Designing an antibody Fv against sulfur carrier protein ThiS

The target is sulfur carrier protein ThiS from Bacteroidales: MKITINEVSLELPEGSTLQDALDAKDIKPQGIATALNGAVVPAILRPSKKLADGDSIVIIKAFYGG

The starting Fv, numbered sequentially along each chain, is: VH: QVQLVQSGAEVKKPGSSVKVSCKASGGPISGYAISWVRQAPGQGLEWMGWIVQLYNIKNYAQKFQGRVIITADESSNTAYMELNSLKSEDTAVYYCAKMKIGDLNVSFSSDDDDSNIWGQGTMVTVSS VL: DIVLTQTPLSLPVSLGDQASISCRSSQSPLDEDGDDGYHWYLQKPGQSPKLLIYKLSERSSGVPDRFSGSGSGTDFTLKISRVEAEDLGVYFCSQSVEDFGLTFGAGTKLELK

Predicted complex (target, then binder):
Amino acid sequence: MKITINEVSLELPEGSTLQDALDAKDIKPQGIATALNGAVVPAILRPSKKLADGDSIVIIKAFYGG
Amino acid sequence: QVQLVQSGAEVKKPGSSVKVSCKASGGPISGYAISWVRQAPGQGLEWMGWIVQLYNIKNYAQKFQGRVIITADESSNTAYMELNSLKSEDTAVYYCAKMKIGDLNVSFSSDDDDSNIWGQGTMVTVSS
Amino acid sequence: DIVLTQTPLSLPVSLGDQASISCRSSQSPLDEDGDDGYHWYLQKPGQSPKLLIYKLSERSSGVPDRFSGSGSGTDFTLKISRVEAEDLGVYFCSQSVEDFGLTFGAGTKLELK
């Protein structure tokens, strides 16, 4: 299946999870927020959140106080 | 230099709603996120949620899930926090604050000109 | 949920004193570099809160070097080596939580004796 991370395409096996997508790109799970199709997926749910073809993942880092 | 200017004080009845605005100047709000924090009189700080307008992404504290709606309007460069079903316990000063955002390769520090940017606060009083 | 226990809640001082404020977290940070780390805020009377220390020990822009943060594990401390009048106010410890949420301690009022 084909998904995007920050608008960059990625091919993953059918049945892959959000955590699998992070792992495929060697993305550290700490210090980030992830959204799937515009909805934040809490970090504890990433390993069980299944992806579908055409899914859009946005990953951000943020810093409070400026 | 970014500045955040909030709407004026409000007095509300229990069961009503309030919508506080947070207008940004000195840069587009699409370049950062807006976080909302409140402070009841004589109390500590309580985080409510944030919005990243660039990606249309929102996150709410569990306590406020279902009662708070955070939005932003890029054309007016304004973020909004709406709190519904008001109770007397919602009497507080409501602050908006800038939160820097970036992709996976960005490194943040507080040494640039727009560090520590908060709105002036909006007093919302809920009384019968 | 992460709970921060801040002590003391009131800290009366004379100008020139050293001051120390402690905070204990119910949960260790996952990243010791401070990305999920510990922070300190100062709220002066009639003002918005301001970030003072981030990532345990990093001073925000314009913060004098008389302010220092330190800690290990779940315990972290703010020290002021020589209290000045402009330092009076309420200090809040803070910790980043999952998905860029924040939690705050109850605050410590730094006030003149």

All structures and binding effects described here are model predictions, and experiments might show something different.

Problem. What happens when the starting design receives VH Leu104 to Arg, in CDR-H3?

Solution. Predicted affinity decreases sharply. The leucine rests against target Ile27 and Ile59, whereas the arginine variant cannot be placed reliably on the target, so its contacts are unknown. A charged side chain is probably a poor match for these hydrophobic neighbours. The starting design remains the incumbent, the best design so far and the basis for the next variant.

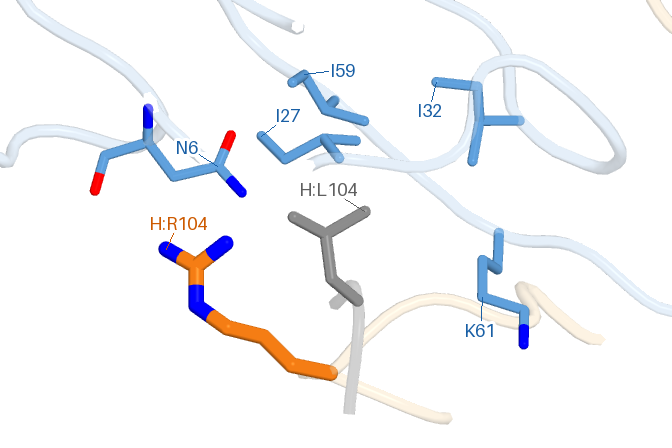
VH Leu104 to Arg is laid onto the earlier pose, with the old side chain in gray, the new one in orange, and target Asn6, Ile27, Ile32, Ile59 and Lys61 in blue. In every panel, a dashed line is a polar contact in that particular model; the description keeps to bonds found in a majority of the models.

Problem. VL Glu98 to Arg reverses a charge in CDR-L3. How does this variant fare?

Solution. It shows a decrease in predicted affinity and is set aside. Glutamate lies against target Ala43, while arginine only grazes target Gln30 and Gly31. VL Leu102 also loses its contact with target Tyr64. The longer, positive side chain may unsettle the way this loop sits.

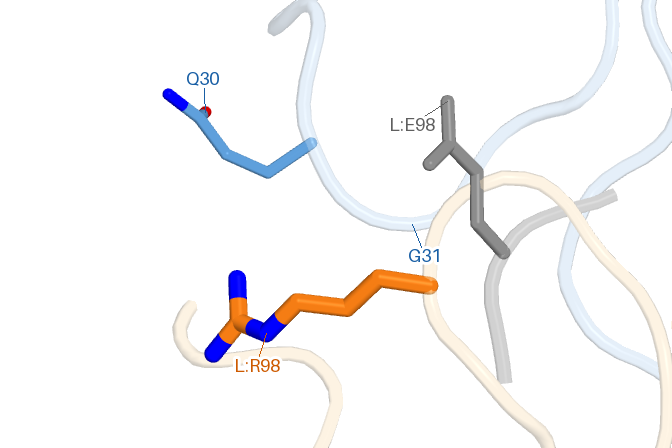
VL Glu98 to Arg appears with target Gln30 and Gly31, the old binder laid onto the new pose.

Problem. What follows from exchanging one aromatic residue for another in CDR-H2, with VH Trp50 to Tyr?

Solution. Predicted affinity decreases, so tryptophan stays. Its broad ring packs against target Ala33, which the smaller tyrosine scarcely reaches. Elsewhere, VL Tyr41 gains packing against target Gly65 and a hydrogen bond to its backbone, but these apparently do not make up the loss.

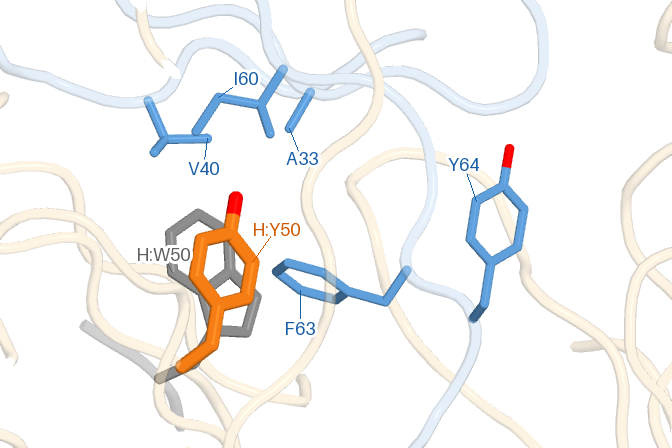
VH Trp50 to Tyr is shown with target Ala33, Val40, Ile60, Phe63 and Tyr64.

Problem. VH Ser35 to Leu puts a larger, nonpolar residue in CDR-H1. What is the effect?

Solution. Predicted affinity is about the same, and the incumbent stands. Serine just brushes target Tyr64, and leucine makes no lasting contact. Nearby, VH Ile101 gains packing against target Ala62, VH Leu104 reaches target Lys61, and VH Ser115 forms a hydrogen bond to the backbone of target Phe63. Added contacts alone do not ensure an improvement.

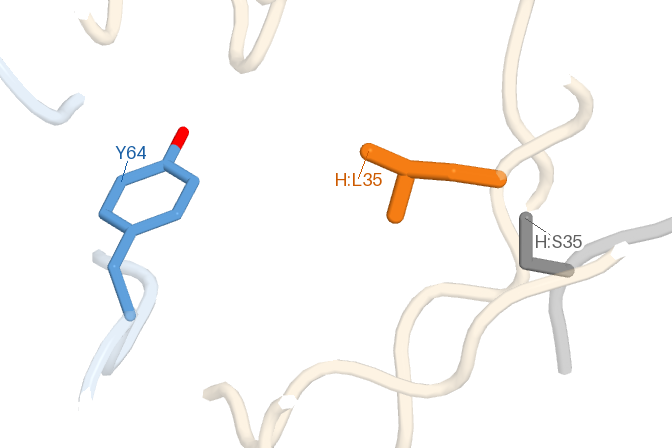
VH Ser35 to Leu is shown with target Tyr64.

Problem. How does the design respond to VL Asp36 to Tyr, in CDR-L1?

Solution. There is a large decrease in predicted affinity, and aspartate is retained. It has no consistent contact with the target, and the tyrosine variant yields no trustworthy bound structure. The contacts do not explain this result, though the bulky ring might disturb the loop's shape.

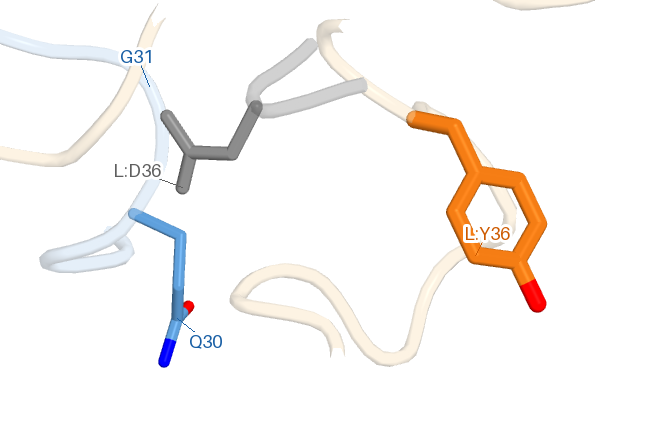
VL Asp36 to Tyr is laid onto the earlier pose, with target Gln30 and Gly31.

Problem. VL Gly101 to Ile introduces a branched side chain into CDR-L3. What does it do?

Solution. Predicted affinity increases greatly, and this variant becomes the incumbent. Glycine lightly touches target Tyr64, while isoleucine has no stable target contact. VH Ser115 gains a hydrogen bond to the backbone of target Phe63, but that bond also appears with VH Ser35 to Leu, without benefit. One possibility is that isoleucine restricts a flexible loop to a shape that suits the target.

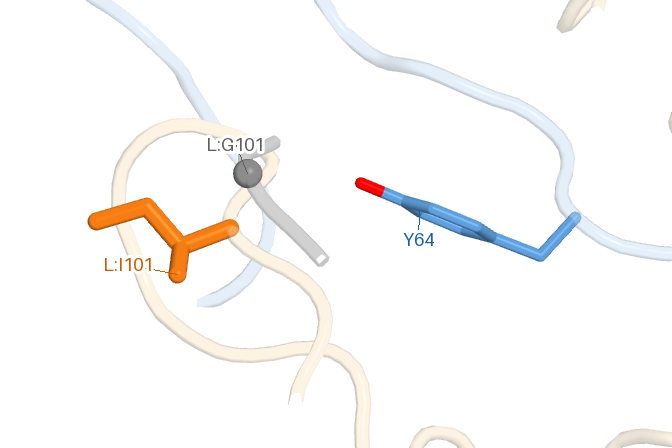
VL Gly101 to Ile is shown with target Tyr64.

Problem. With VL Ile101 carried forward, what comes of VH Phe108 to Met, in CDR-H3?

Solution. A steep decrease in predicted affinity rules it out. Phenylalanine packs against target Lys61, Ala62 and Phe63, and methionine holds none of them. The interface also shifts: VH Trp50 and Ile57 reach target Ile60, and VL Val97 gains a backbone hydrogen bond with target Gly31. Meanwhile the VH Ser115 hydrogen bond disappears, VL Glu98 leaves target Ala43, and VL Phe100 leaves target Ala33. A flexible chain seems unable to stand in for the flat ring.

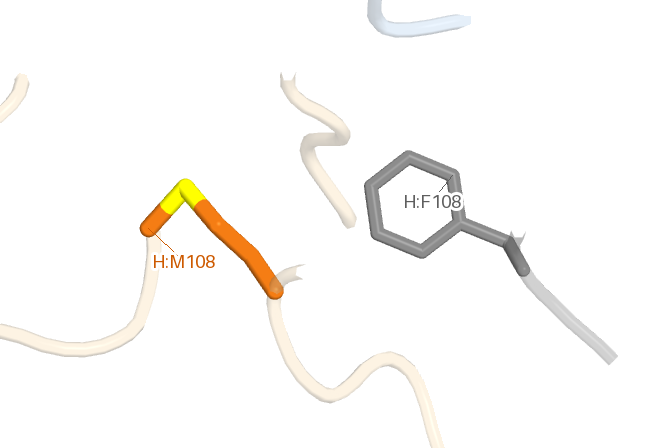
VH Phe108 to Met is shown with the old binder laid onto the new pose.

Problem. VL Ser61 to Ala removes a hydroxyl from CDR-L2. What is the result?

Solution. Predicted affinity is essentially unchanged, and the incumbent keeps its serine. Either residue makes a backbone-to-backbone hydrogen bond with target Gly66. That bond needs no side-chain atom, which likely explains the tolerance.

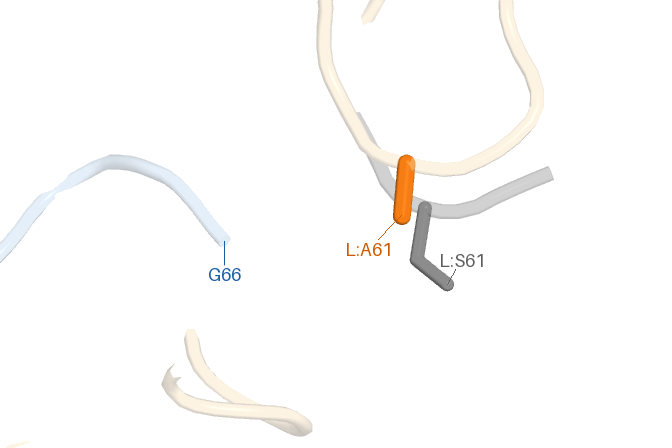
VL Ser61 to Ala is shown with target Gly66.

Problem. How does VH Ser115 to Leu, in CDR-H3, compare with the incumbent?

Solution. The replacement decreases predicted affinity and is dropped. Serine sits against target Phe63 and hydrogen-bonds to its backbone, whereas leucine makes no persistent contact with the target. Leucine lacks the hydroxyl and may also be too large to settle in the same place.

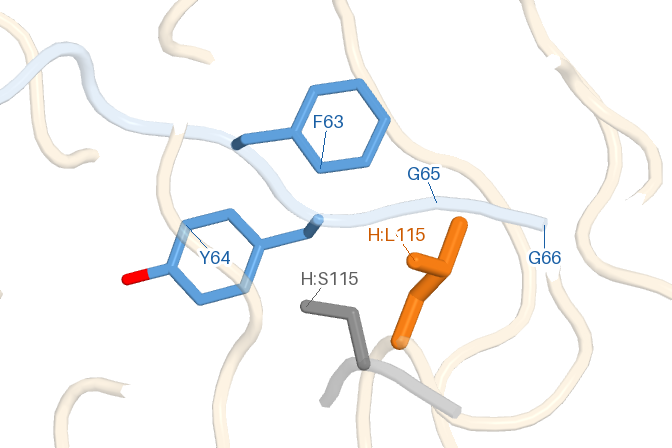
VH Ser115 to Leu appears with target Phe63, Tyr64, Gly65 and Gly66, the old binder laid onto the new pose.

Problem. VL Phe100 to Tyr adds a hydroxyl to a ring in CDR-L3. What happens?

Solution. Predicted affinity decreases markedly, leaving the incumbent in place. Phenylalanine nestles among target Ile32, Ala33, Ile60, Lys61 and Ala62. Tyrosine keeps only Ala62 of these and meets target Tyr64. At target Ile60, VH Trp50 and Ile57 take over from VH Tyr55, and VH Ser115 gains a hydrogen bond to the backbone of target Gly65. The mostly nonpolar site probably cannot accommodate the hydroxyl, displacing the ring.

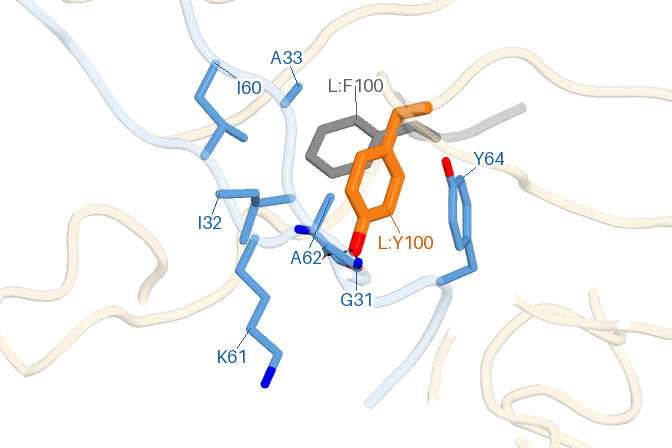
VL Phe100 to Tyr is shown with target Gly31, Ile32, Ala33, Ile60, Lys61, Ala62 and Tyr64.

Problem. What is the effect of a longer polar side chain in CDR-L3, through VL Ser96 to Gln?

Solution. The outcome is a decrease in predicted affinity, so serine stays. Both residues lie against target Tyr64, and the contacts offer no clear explanation. Glutamine may simply be a tighter fit beside that ring.

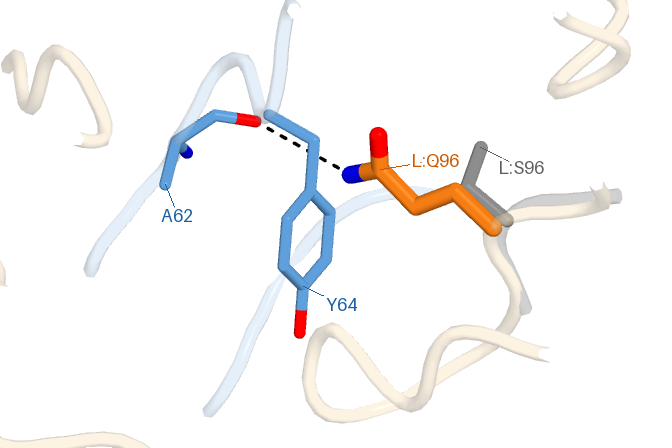
VL Ser96 to Gln is shown with target Ala62 and Tyr64.

Problem. VL Tyr54 to Met alters a framework position. How does it turn out?

Solution. Predicted affinity hardly moves, and the replacement is not carried forward. Tyrosine touches target Phe63 and Gly65, while methionine keeps only the former. VL Val97 gains a backbone hydrogen bond with target Gly31 as VH Ser115 loses its bond to target Phe63. These changes may roughly cancel.

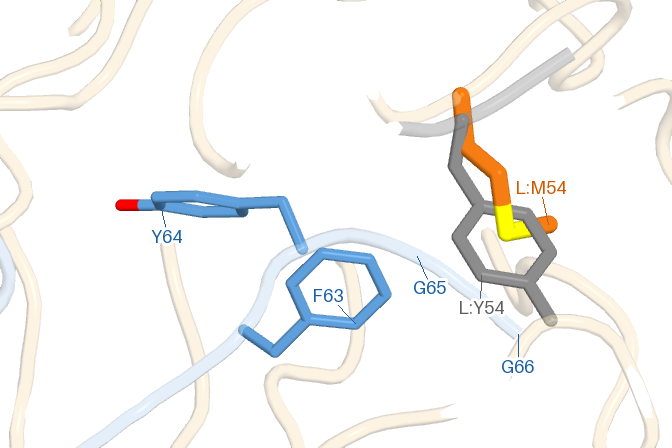
VL Tyr54 to Met is shown with target Phe63, Tyr64, Gly65 and Gly66.

Problem. What does a short, branched residue do in CDR-H3, with VH Phe108 to Val?

Solution. It decreases predicted affinity, and phenylalanine remains. Valine loses the ring's contacts with target Lys61, Ala62 and Phe63, although VH Trp50 gains packing against target Ile60. Together with the methionine variant, this suggests that hydrophobicity alone is insufficient here and that the ring's size or shape matters.

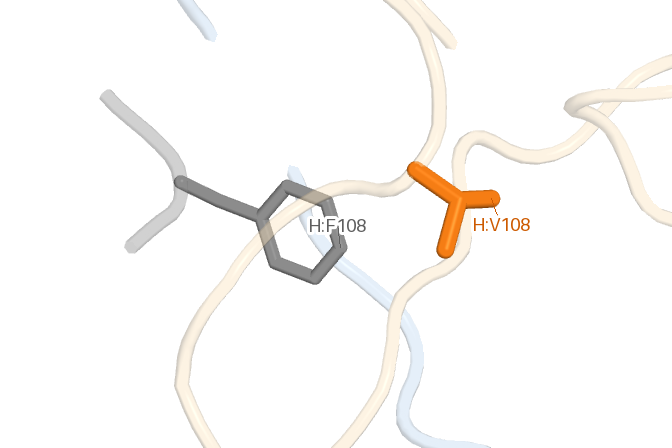
VH Phe108 to Val is shown with the old binder laid onto the new pose.

Problem. VL Phe100 to Leu trades a CDR-L3 ring for an aliphatic side chain. What follows?

Solution. Predicted affinity increases, giving a new incumbent with both VL Leu100 and Ile101. Leucine keeps the packing against target Ile32, Ala33 and Ala62 while giving up target Ile60 and Lys61. Since leucine improves on phenylalanine and tyrosine falls well short, the site appears to prefer a compact, wholly nonpolar side chain. Fit may matter more here than reach.

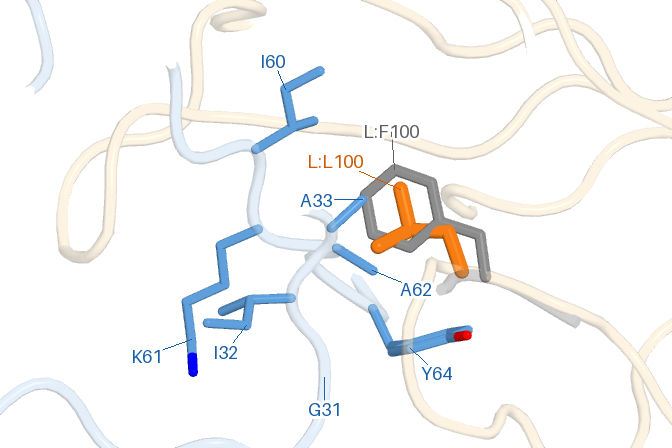
VL Phe100 to Leu is shown with target Gly31, Ile32, Ala33, Ile60, Lys61, Ala62 and Tyr64.

Problem. On this incumbent, how does VH Leu104 to Val fare in CDR-H3?

Solution. With valine, predicted affinity decreases, so leucine is kept. Leucine spans target Ile27 and Ile59, but valine reaches only the latter. VH Trp50 also loses target Val40 and VH Tyr55 loses target Ile60, while VL Leu100 picks up target Gly31. Read alongside the arginine variant, this points to a need for both nonpolar character and sufficient length.

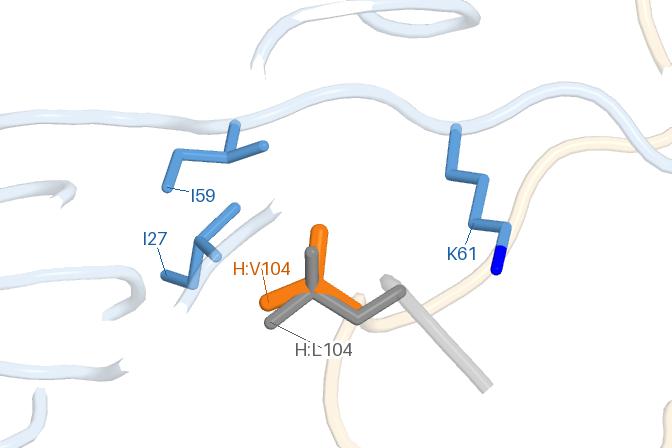
VH Leu104 to Val is shown with target Ile27, Ile59 and Lys61.

Problem. VH Gly102 to Gln adds a polar side chain to CDR-H3. What is the effect?

Solution. Predicted affinity decreases, and the incumbent holds. The backbone hydrogen bond with target Lys61 survives, and VL Leu100 gains target Gly31. However, VH Trp50 parts from target Val40, VH Tyr55 from target Ile60, and VL His39 from target Tyr64. Making room for a side chain so near the target strand may loosen the packing elsewhere.

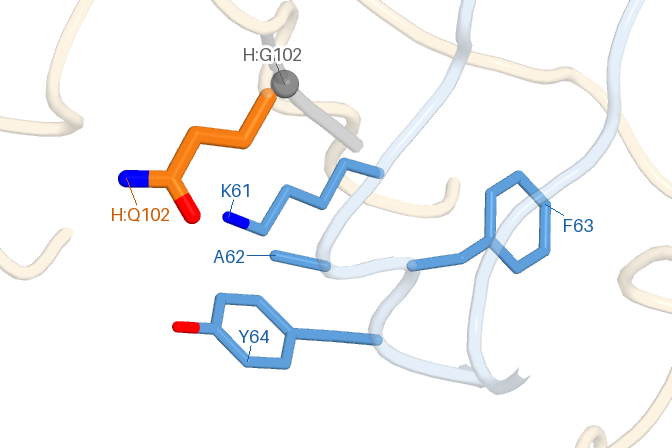
VH Gly102 to Gln is shown with target Lys61, Ala62, Phe63 and Tyr64.

The best design overall combines VL Gly101 to Ile with VL Phe100 to Leu. Its predicted affinity is far higher than that of the starting design, and its interface is modelled with confidence.

Its sequence is: VH: QVQLVQSGAEVKKPGSSVKVSCKASGGPISGYAISWVRQAPGQGLEWMGWIVQLYNIKNYAQKFQGRVIITADESSNTAYMELNSLKSEDTAVYYCAKMKIGDLNVSFSSDDDDSNIWGQGTMVTVSS VL: DIVLTQTPLSLPVSLGDQASISCRSSQSPLDEDGDDGYHWYLQKPGQSPKLLIYKLSERSSGVPDRFSGSGSGTDFTLKISRVEAEDLGVYFCSQSVEDLILTFGAGTKLELK

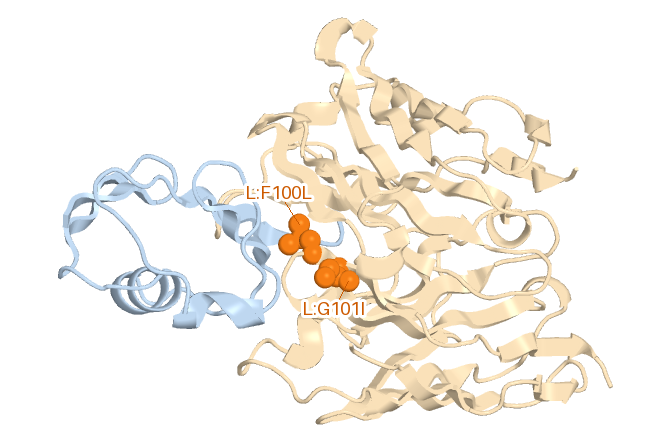
The whole final complex has the target in pale blue and the binder in pale orange, with the side chains changed by VL Phe100 to Leu and VL Gly101 to Ile as orange spheres.

Against ThiS, the predictions favor well-fitted nonpolar side chains on the target's strands. VL position 100 does best as leucine against target Ile32, Ala33 and Ala62, and VH position 104 as leucine across target Ile27 and Ile59. VH position 50 prefers tryptophan over target Ala33 and Val40. Isoleucine at VL position 101 seems to help indirectly. Phenylalanine is preferred at VH position 108, although it is not among the final design's steady contacts.

Along the target's C-terminal stretch, the predictions favor small residues that can hydrogen-bond: VH Gly102 with the backbone of target Lys61, VH Ser115 with the backbone of target Phe63, and VL Ser96 with target Tyr64. The final model also has salt bridges from VL Asp99 to target Arg46 and from VL Glu32 to target Lys28, though no variant tests them.

The replacements most worth avoiding, by predicted affinity, are arginine at VH position 104, methionine at VH position 108, and tyrosine at VL position 36 or 100. The predictions also disfavor reversing the charge of VL Glu98, shrinking VH Trp50, Leu104 or Phe108, and enlarging VH Gly102, VH Ser115 or VL Ser96.